User: The target is a DUF3168 domain-containing protein: MKDLSELEFSDLVYEKLENLYKNKPILSNPNTESKFPILELHTPLKSVNLTENGFPIRSTFQISITCWNEKQRQAMKMIDKVDKKLQELNFTRTNTSPAVYDPILQKYGITITFEVCYNSITTSFNLR
The starting nanobody is: EVQLVESGGGLVQAGGSLRLSCVASGIIISKTRMAWYRQPPGNERDWVATIFFSIELYADSVKGRFTVSRDNAKNTLYLQMNSLEPEDTATYYCWDNRNRIWGQGTLVTVSS

This is the structural model for those sequences.
């Protein structure tokens, strides 16, 4: 039995995605020294759905990821790769933002959001 | 004190298999996030696999060929490596994420 923290969850998502592209994911906005393509991992949210004797036994995690690339179409292709990887862990994509052009970076970013249920008893990610 | 000792490396033909072991002391391996990394000659240390409770993660380059597992009674982490390729040649390290401790490494050489 193990309750999973937001930090531990973020680290697992980072490890799942870290070799998807040459440039490792970042945890903050890219800057002019950043290399592309790159994934930006945002701080996850955790909702405890069920407790037993004060211990969390079911939780829902949500995490957003921004796919940054030179062109909008290339950023869209990154979505498919991230989808494939996170679906292996039973994650469900719940939102996709419009592409946003950053004029300082001269890059496109698309933010996608995933959800997954966590079972503290089985220590596993489950579909909703 | 936390100590990690890798073993099981060696010379193997392409297509062959090896099982690496990492014996841990000073921690309970079943409650700790553990990982395997590898360092190819002249390159940086690359992540290979992570195990945390029932959650297993693999680098794309090894998925389907390598399996991370553990024996809680022996407090030992394993990496089963099948269908080895010359590109798998590296020194393999086990990693304790909680204490940020590496083992000494075990060399795997895959000949063509």
């Amino acid at each position: 039995m193990k309750d999973l923290s937001e930090l531990e969850f973020s680290d697992l998502v980072y490890e799942k995605l870290e070799n998807l592209y040459k440039n490792k994911p970042i945890l903050s906005n890219p800057n002019t020294e950043s290399k592309f393509p790159i994934l930006e991992l945002h701080t996850p949210l955790k909702s405890v759905n069920l407790t037993e004797n004060g211990f969390p036994i079911r939780s829902t995690f949500q995490i957003s990821i921004t796919c940054w690339n030179e062109k909008q179409r290339q950023a869209m292709k990154m979505i498919d790769k991230v989808d494939k990887k996170l679906q292996e862990l039973n994650f469900t994509r719940t939102n996709t933002s419009p592409a946003v052009y950053d004029p300082i970076l001269q890059k496109y970013g698309i933010t996608i959001t995933f959800e997954v249920c966590y079972n503290s008893i089985t220590t596993s990610f489950n579909l909703r | 004190e936390v100590q990690l000792v890798e073993s099981g490396g060696g010379l193997v033909q392409a297509g062959g298999s090896l099982r690496l072991s990492c014996v841990a002391s000073g921690i309970i391996i079943s409650k700790t996030r553990m990982a395997w990394y590898r360092q190819p000659p002249g390159n940086e240390r690359d992540w290979v696999a992570t195990i945390f409770f029932s959650i297993e993660l693999y680098a794309d380059s090894v998925k389907g060929r390598f399996t991370v597992s553990r024996d809680n009674a022996k407090n030992t982490l394993y990496l089963q490596m099948n269908s080895l390729e010359p590109e798998d040649t590296a020194t393999y390290y086990c990693w304790d994420n909680r204490n940020r401790i590496w083992g000494q490494g075990t060399l795997v050489t895959v000949s063509s």
How does it sit on the target?

Reply: Every structure and binding outcome here is computed, with nothing measured. Numbering runs sequentially along each chain, not by an antibody scheme.

In the binder's CDR2, Phe52 lies against target Lys2 and Leu4, Phe53 against Lys2 and Thr123, Ile55 against Leu12 and Phe125, and Leu57 against Leu12 and Leu89. Binder Thr50 hydrogen-bonds to target Glu15, and Ser54 to Thr122 and Thr123. Arg33 in CDR1 forms salt bridges with target Asp11 and Glu15. From the framework, Trp47 covers target Glu15 and Glu18, while Asp60 and Lys63 pair with target Lys85 and Glu88.

User: Does Ala59Gly improve binding, or is it a liability?

Reply: It improves predicted binding, so this mutant becomes the parent, the design that further replacements build on. Ala59 in CDR2 only grazes target Asn19, and glycine makes no lasting contact. Elsewhere, binder Arg33 settles against target Glu15, and Phe52 trades target Lys2 for Leu12. A more flexible backbone may let the loop reseat.

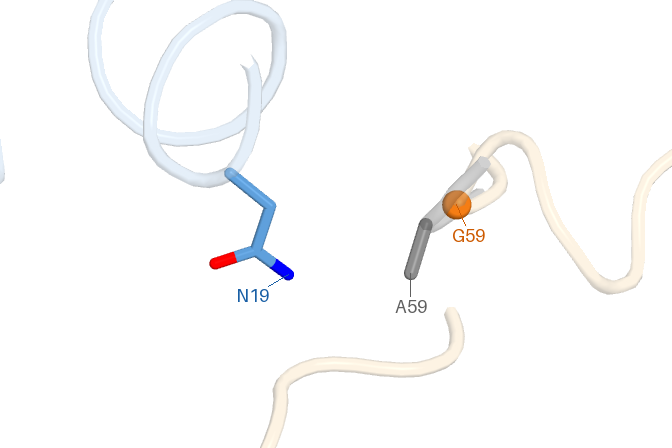
Ala59Gly beside target Asn19, with the old side chain gray, the new residue orange and the target blue. Here and below, any dashes link polar atoms that lie close in one sampled model; the text follows the consensus of the predictions, so the two can differ.

User: After Arg33Met + Leu57Phe + Asn97Arg, does binding go down?

Reply: No, predicted binding goes up sharply, and this is the new parent. Met33 gives up arginine's salt bridges and rests on target Glu8, Asp11 and Leu12. Phe57 keeps target Leu12 and Leu89 and adds Glu15 and Lys16. In CDR3, Asn97 hardly reaches the target, whereas Arg97 lies along Asp11 and Glu15 and forms salt bridges with Glu15 and Glu18. Framework Tyr37 also gains a hydrogen bond to target Glu18, and Trp47 reaches Asn19.

The combination plausibly buries Leu12 better while keeping a positive charge by the acidic helix, but this mutant alone cannot apportion the credit.

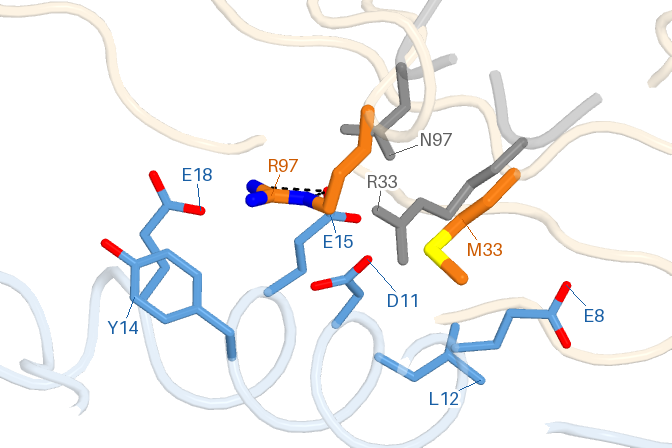
Arg33Met and Asn97Arg with target Glu8, Asp11, Leu12, Tyr14, Glu15 and Glu18.

User: True or false: the Phe52Tyr mutant binds less tightly than the parent.

Reply: True, it is predicted to bind far less tightly. The parent's Phe52 sits among target Lys2, Leu4, Glu8 and Leu12. The mutant has no reliable placement, so its contacts are unknown, but the added hydroxyl may be too bulky or polar beside those leucines.

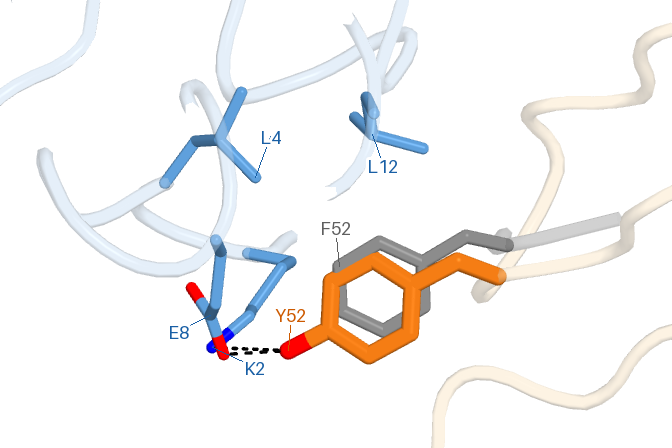
Phe52Tyr with target Lys2, Leu4, Glu8 and Leu12.

User: Would Thr32Ser + Phe53Arg + Phe57Leu be a gain or a loss?

Reply: A large predicted loss. Position 32 in CDR1 has no stable contact either way. Arg53 leaves target Lys2 and Thr123 for a salt bridge with Glu8, and Leu57 no longer reaches target Glu15 and Lys16. Binder Phe52 loses target Lys2, while Arg97 gains a bridge to Asp11. The new charge pairs apparently fail to repay the lost aromatic packing, though no single replacement can be blamed.

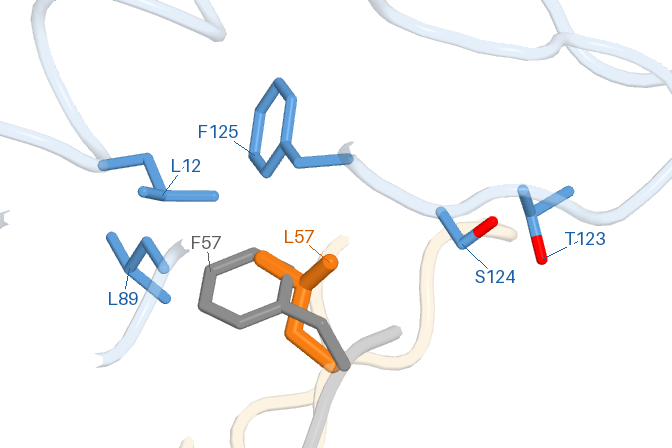
Phe57Leu, with the parent laid onto the mutant's pose, near target Leu12, Leu89 and Phe125.

User: Does Phe52Lys strengthen the binder's hold?

Reply: No, modelled binding gets much weaker, and no trustworthy pose emerges. Target Glu8 could offer lysine a partner, but Phe52 also touches Lys2 and two leucines, which probably suit a flat, neutral ring better than a positive charge.

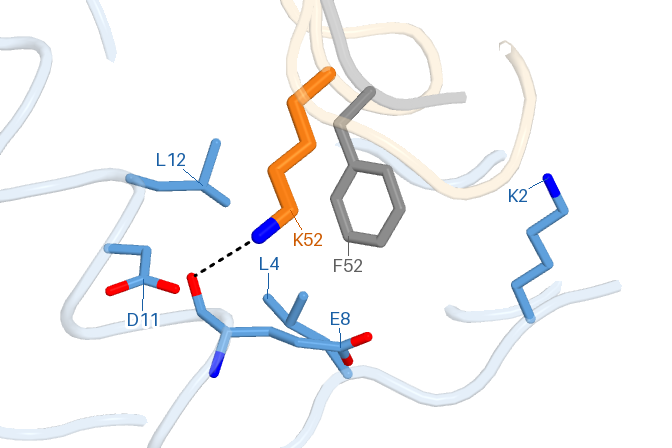
Phe52Lys with target Lys2, Leu4, Glu8, Asp11 and Leu12.

User: Is Arg97Glu an improvement or a liability?

Reply: A serious predicted liability. Arg97 pairs with target Glu15 and Glu18 and lies against Asp11. Glutamate would put a negative charge beside all three acids, so repulsion is a likely cause, although the mutant cannot be placed with confidence.

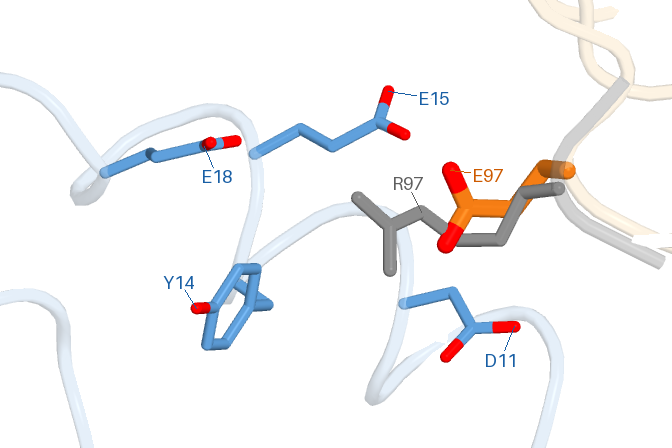
Arg97Glu laid onto the parent's pose, with target Asp11, Tyr14, Glu15 and Glu18.

User: Does binding drop after Arg97Asn?

Reply: Yes, it is predicted to drop steeply, leaving the pose uncertain. This restores the starting residue while keeping Met33 and Phe57, so it isolates the value of Arg97 in this parent. Short, neutral asparagine cannot form the salt bridges, and with Arg33 also gone, neither position offers the target's acids a positive charge.

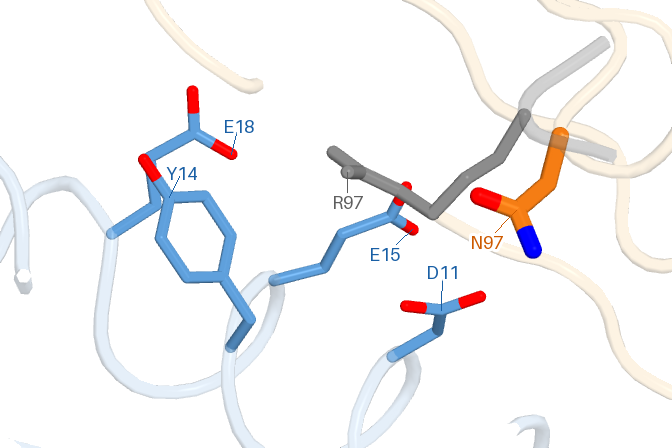
Arg97Asn laid onto the parent's pose, with target Asp11, Tyr14, Glu15 and Glu18.

User: True or false: Phe52Gln binds less tightly than the parent does.

Reply: True, by a wide computed margin, and it has no dependable pose. Glutamine is uncharged, so lysine's charge is unlikely to be the whole problem at this position. A polar amide seems a poor substitute for a ring against target Leu4 and Leu12.

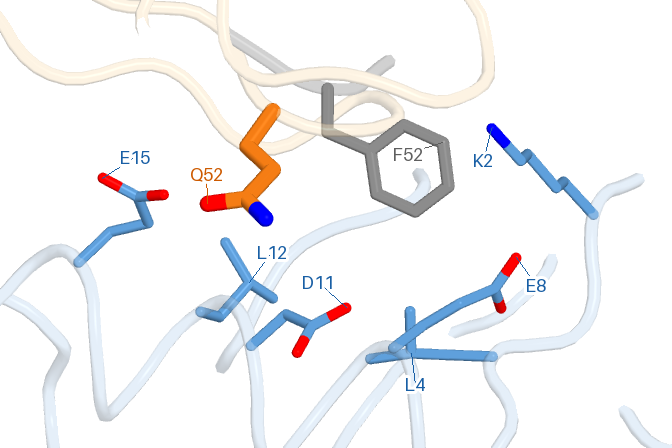
Phe52Gln with target Lys2, Leu4, Glu8, Asp11, Leu12 and Glu15.

User: Would Phe53Ile be a gain or a loss for binding?

Reply: A predicted loss. Ile53 keeps the ring's contacts with target Lys2 and Thr123 and even adds Tyr118, but neighbouring binder Ser54 loses its backbone hydrogen bond to Thr123. Isoleucine branches close to the backbone and may shift the loop, costing more than the extra contact returns.

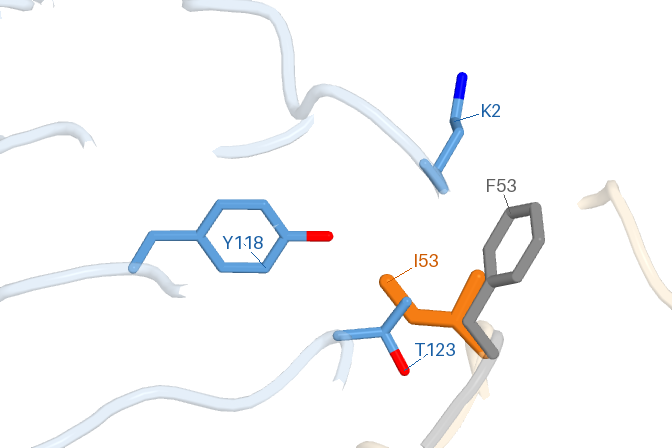
Phe53Ile with target Lys2, Tyr118 and Thr123.

User: Does Met33Ala + Ser54Lys + Arg97Tyr strengthen the hold on the target?

Reply: No, binding is expected to be far weaker, with no convincing placement. Alanine lacks methionine's reach toward target Leu12, lysine lacks the small hydroxyl that bonds to target Thr122 and Thr123, and tyrosine cannot form arginine's salt bridges. Any of these could contribute.

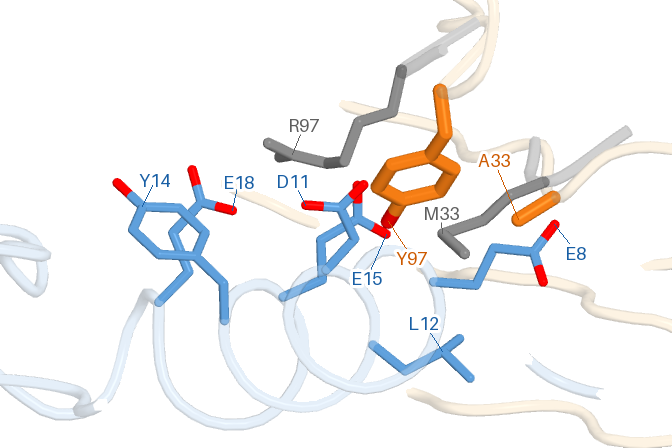
Arg97Tyr and Met33Ala laid onto the parent's pose, with target Glu8, Asp11, Leu12, Glu15 and Glu18.

User: Does Ile55Met improve binding, or is it a liability?

Reply: It is a major liability in the prediction. Ile55 fits against target Leu12, on a helix, and Phe125, on a strand. Methionine is also hydrophobic but longer and more flexible, which suggests that shape matters here. There is no reliable mutant pose to confirm that.

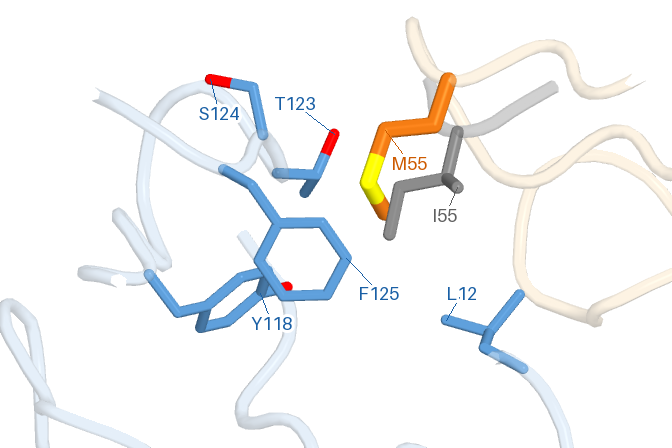
Ile55Met with target Leu12, Tyr118, Thr123 and Phe125.

User: With Ala35His + Ile55Trp + Arg97Asn, does binding go down?

Reply: Yes, computed binding falls a long way, and the pose is unresolved. Ala35 in CDR1 just brushes target Glu15, so histidine may crowd that spot, as tryptophan may by target Leu12 and Phe125. Arg97Asn is already very costly alone, so the other two cannot be judged separately.

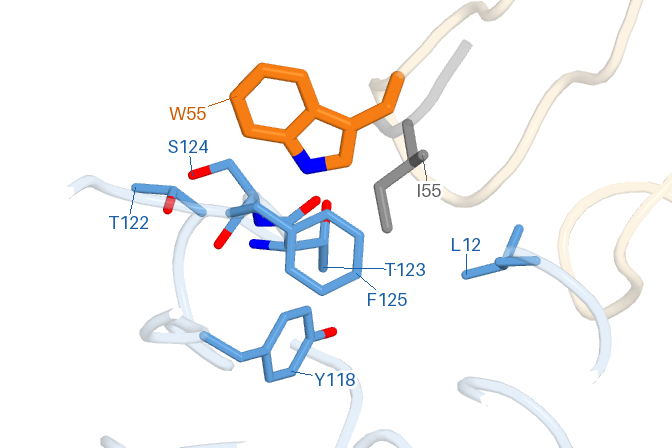
Ile55Trp laid onto the parent's pose, with target Leu12, Tyr118, Thr123 and Phe125.

User: True or false: Phe53Tyr binds less tightly than the parent.

Reply: False; it is predicted to bind more tightly and becomes the parent. Tyr53 keeps the ring against target Lys2 and Thr123, and binder Arg97 gains contact with target Tyr14. No hydrogen bond to the target appears for the new hydroxyl, so the local contacts do not explain the gain.

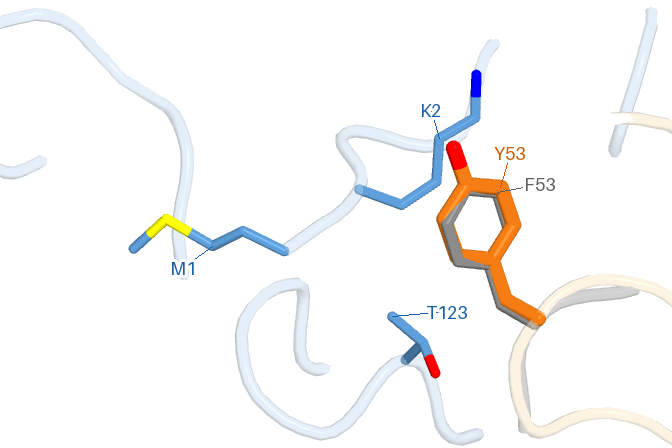
Phe53Tyr with target Met1, Lys2 and Thr123.

User: Is Phe52Gln + Tyr53Trp + Ser54Gln a gain or a loss?

Reply: A heavy predicted loss, without a credible pose. Phe52Gln, very damaging in the previous parent, could be enough. Tryptophan also adds bulk by target Lys2 and Thr123, and glutamine may be too long to reproduce Ser54's hydrogen bonds, but neither effect is isolated.

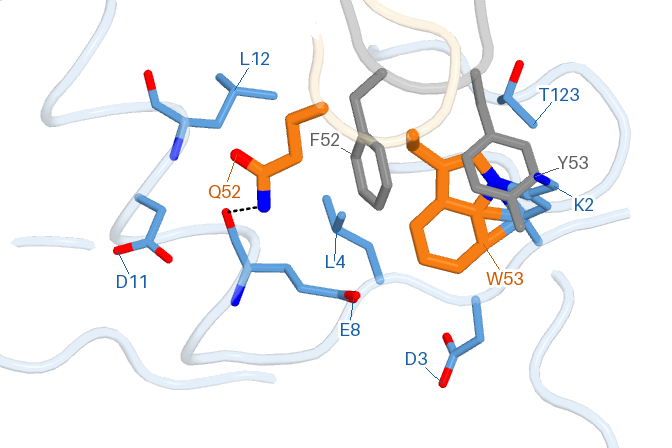
Phe52Gln and Tyr53Trp with target Lys2, Leu4, Glu8, Leu12 and Thr123.

User: Does Phe57Arg strengthen the binder's grip?

Reply: No, the modelled grip is much weaker, and the binder's position is uncertain. Phe57 covers target Leu12 and Leu89 and touches Glu15 and Lys16. Despite the nearby acids, arginine would probably put its charge against the leucines and close to positive Lys16.

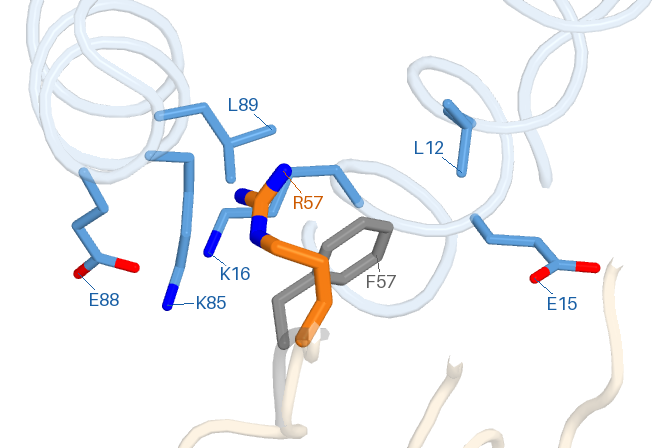
Phe57Arg laid onto the parent's pose, with target Leu12, Glu15, Lys16, Glu88 and Leu89.

User: Does Met33Val help binding, or is it a liability?

Reply: It is a large predicted liability. Met33 stretches across target Glu8, Asp11 and Leu12. Short, branched valine presumably cannot span them, though the mutant gives no firm pose to inspect.

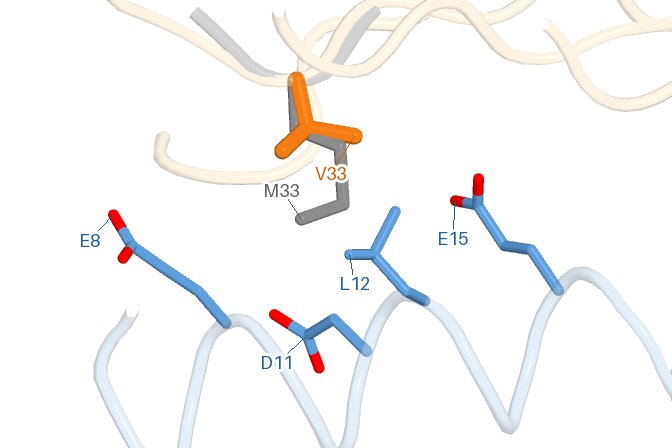
Met33Val laid onto the parent's pose, with target Glu8, Asp11, Leu12 and Glu15.

User: After Phe52Met, does binding decline?

Reply: Yes, predicted binding declines greatly. Met52 retains target Glu8 and Leu12 but loses Lys2 and Leu4. Binder Met33 shifts from target Glu8 to Glu15, which Trp47 no longer covers. Hydrophobicity alone thus seems insufficient: the phenyl ring appears to bridge the target's N-terminal loop and helix.

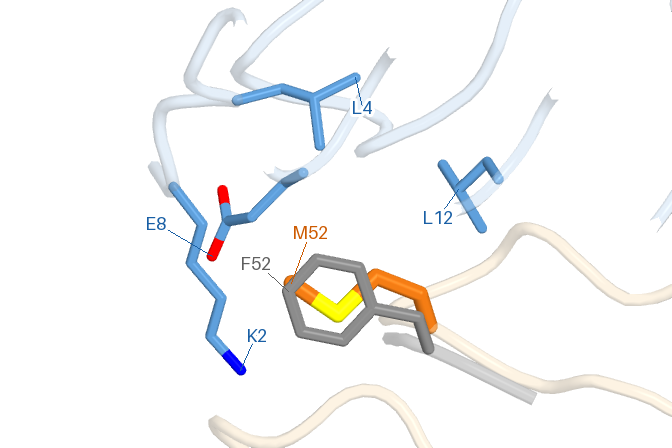
Phe52Met with target Lys2, Leu4, Glu8 and Leu12.

User: True or false: the Thr50Met mutant binds less tightly than the parent.

Reply: True, far less tightly by prediction, and it cannot be reliably positioned. Thr50 hydrogen-bonds to target Glu15. Methionine removes the hydroxyl and adds length, so a lost bond, crowding or both may be responsible.

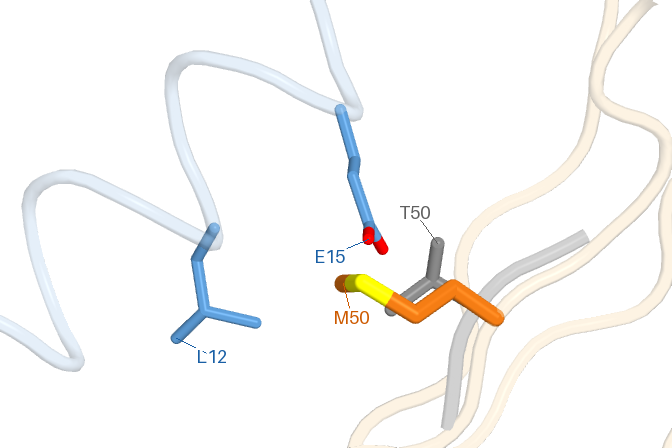
Thr50Met laid onto the parent's pose, with target Leu12 and Glu15.

User: Would Thr50Ser + Phe52Val + Ile55Leu be a gain or a loss?

Reply: A large computed loss, with no settled pose. Serine could in principle keep the bond to target Glu15, but valine is much smaller than Phe52, and leucine moves the branch facing target Leu12 and Phe125. Poorer packing around Leu12 is plausible, with each replacement's share unknown.

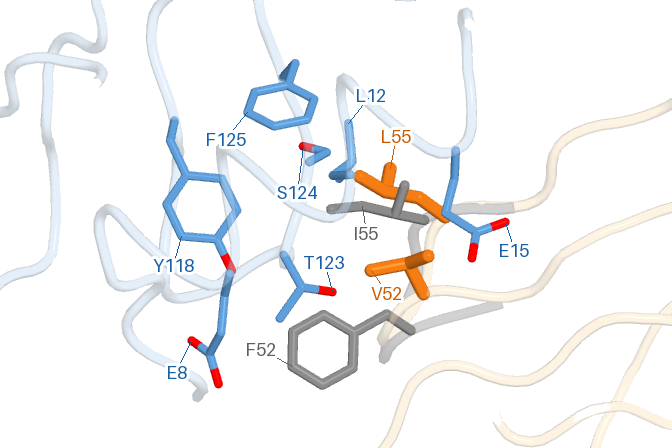
Ile55Leu and Phe52Val with target Glu8, Leu12, Glu15, Thr123 and Phe125.

User: Which design comes out best, and what does this target want?

Reply: The best carries Arg33Met + Phe53Tyr + Leu57Phe + Ala59Gly + Asn97Arg. It is predicted to bind far better than the start, with a confidently modelled interface.

Its sequence is: EVQLVESGGGLVQAGGSLRLSCVASGIIISKTMMAWYRQPPGNERDWVATIFYSIEFYGDSVKGRFTVSRDNAKNTLYLQMNSLEPEDTATYYCWDRRNRIWGQGTLVTVSS

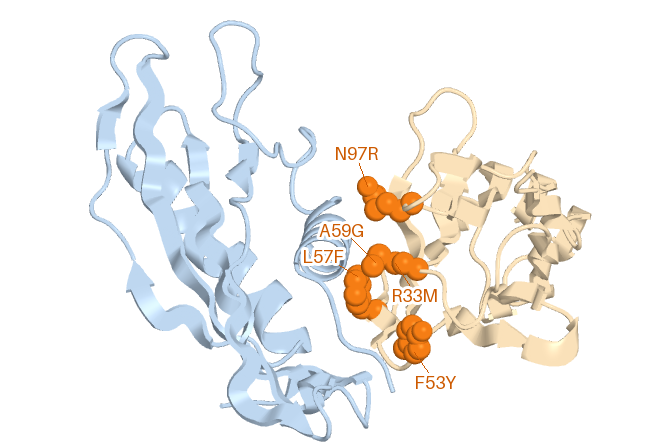
The final complex, with the target pale blue, the binder pale orange and side chains that differ from the start as orange spheres.

The predictions favor a closely fitted hydrophobic cluster around target Leu12: long, unbranched Met33, phenyl rings at binder positions 52 and 57, and branched Ile55. Beside it, they favor positive Arg97 facing target Glu15 and Glu18, and the small hydroxyl-bearing Thr50 bonded to Glu15. Position 53 does best with an aromatic ring, preferably tyrosine, against target Lys2 and Thr123, and position 59 prefers glycine to alanine. Binder Ser54, Tyr37 and Trp47 add hydrogen bonds, though none is tested alone.

The predictions argue against an acid or asparagine at 97, arginine at 57, methionine at 50, and every tested departure from phenylalanine at 52. They also warn against treating hydrophobic residues as interchangeable, since valine at 33, isoleucine at 53 and methionine at 52 or 55 all lower expected binding.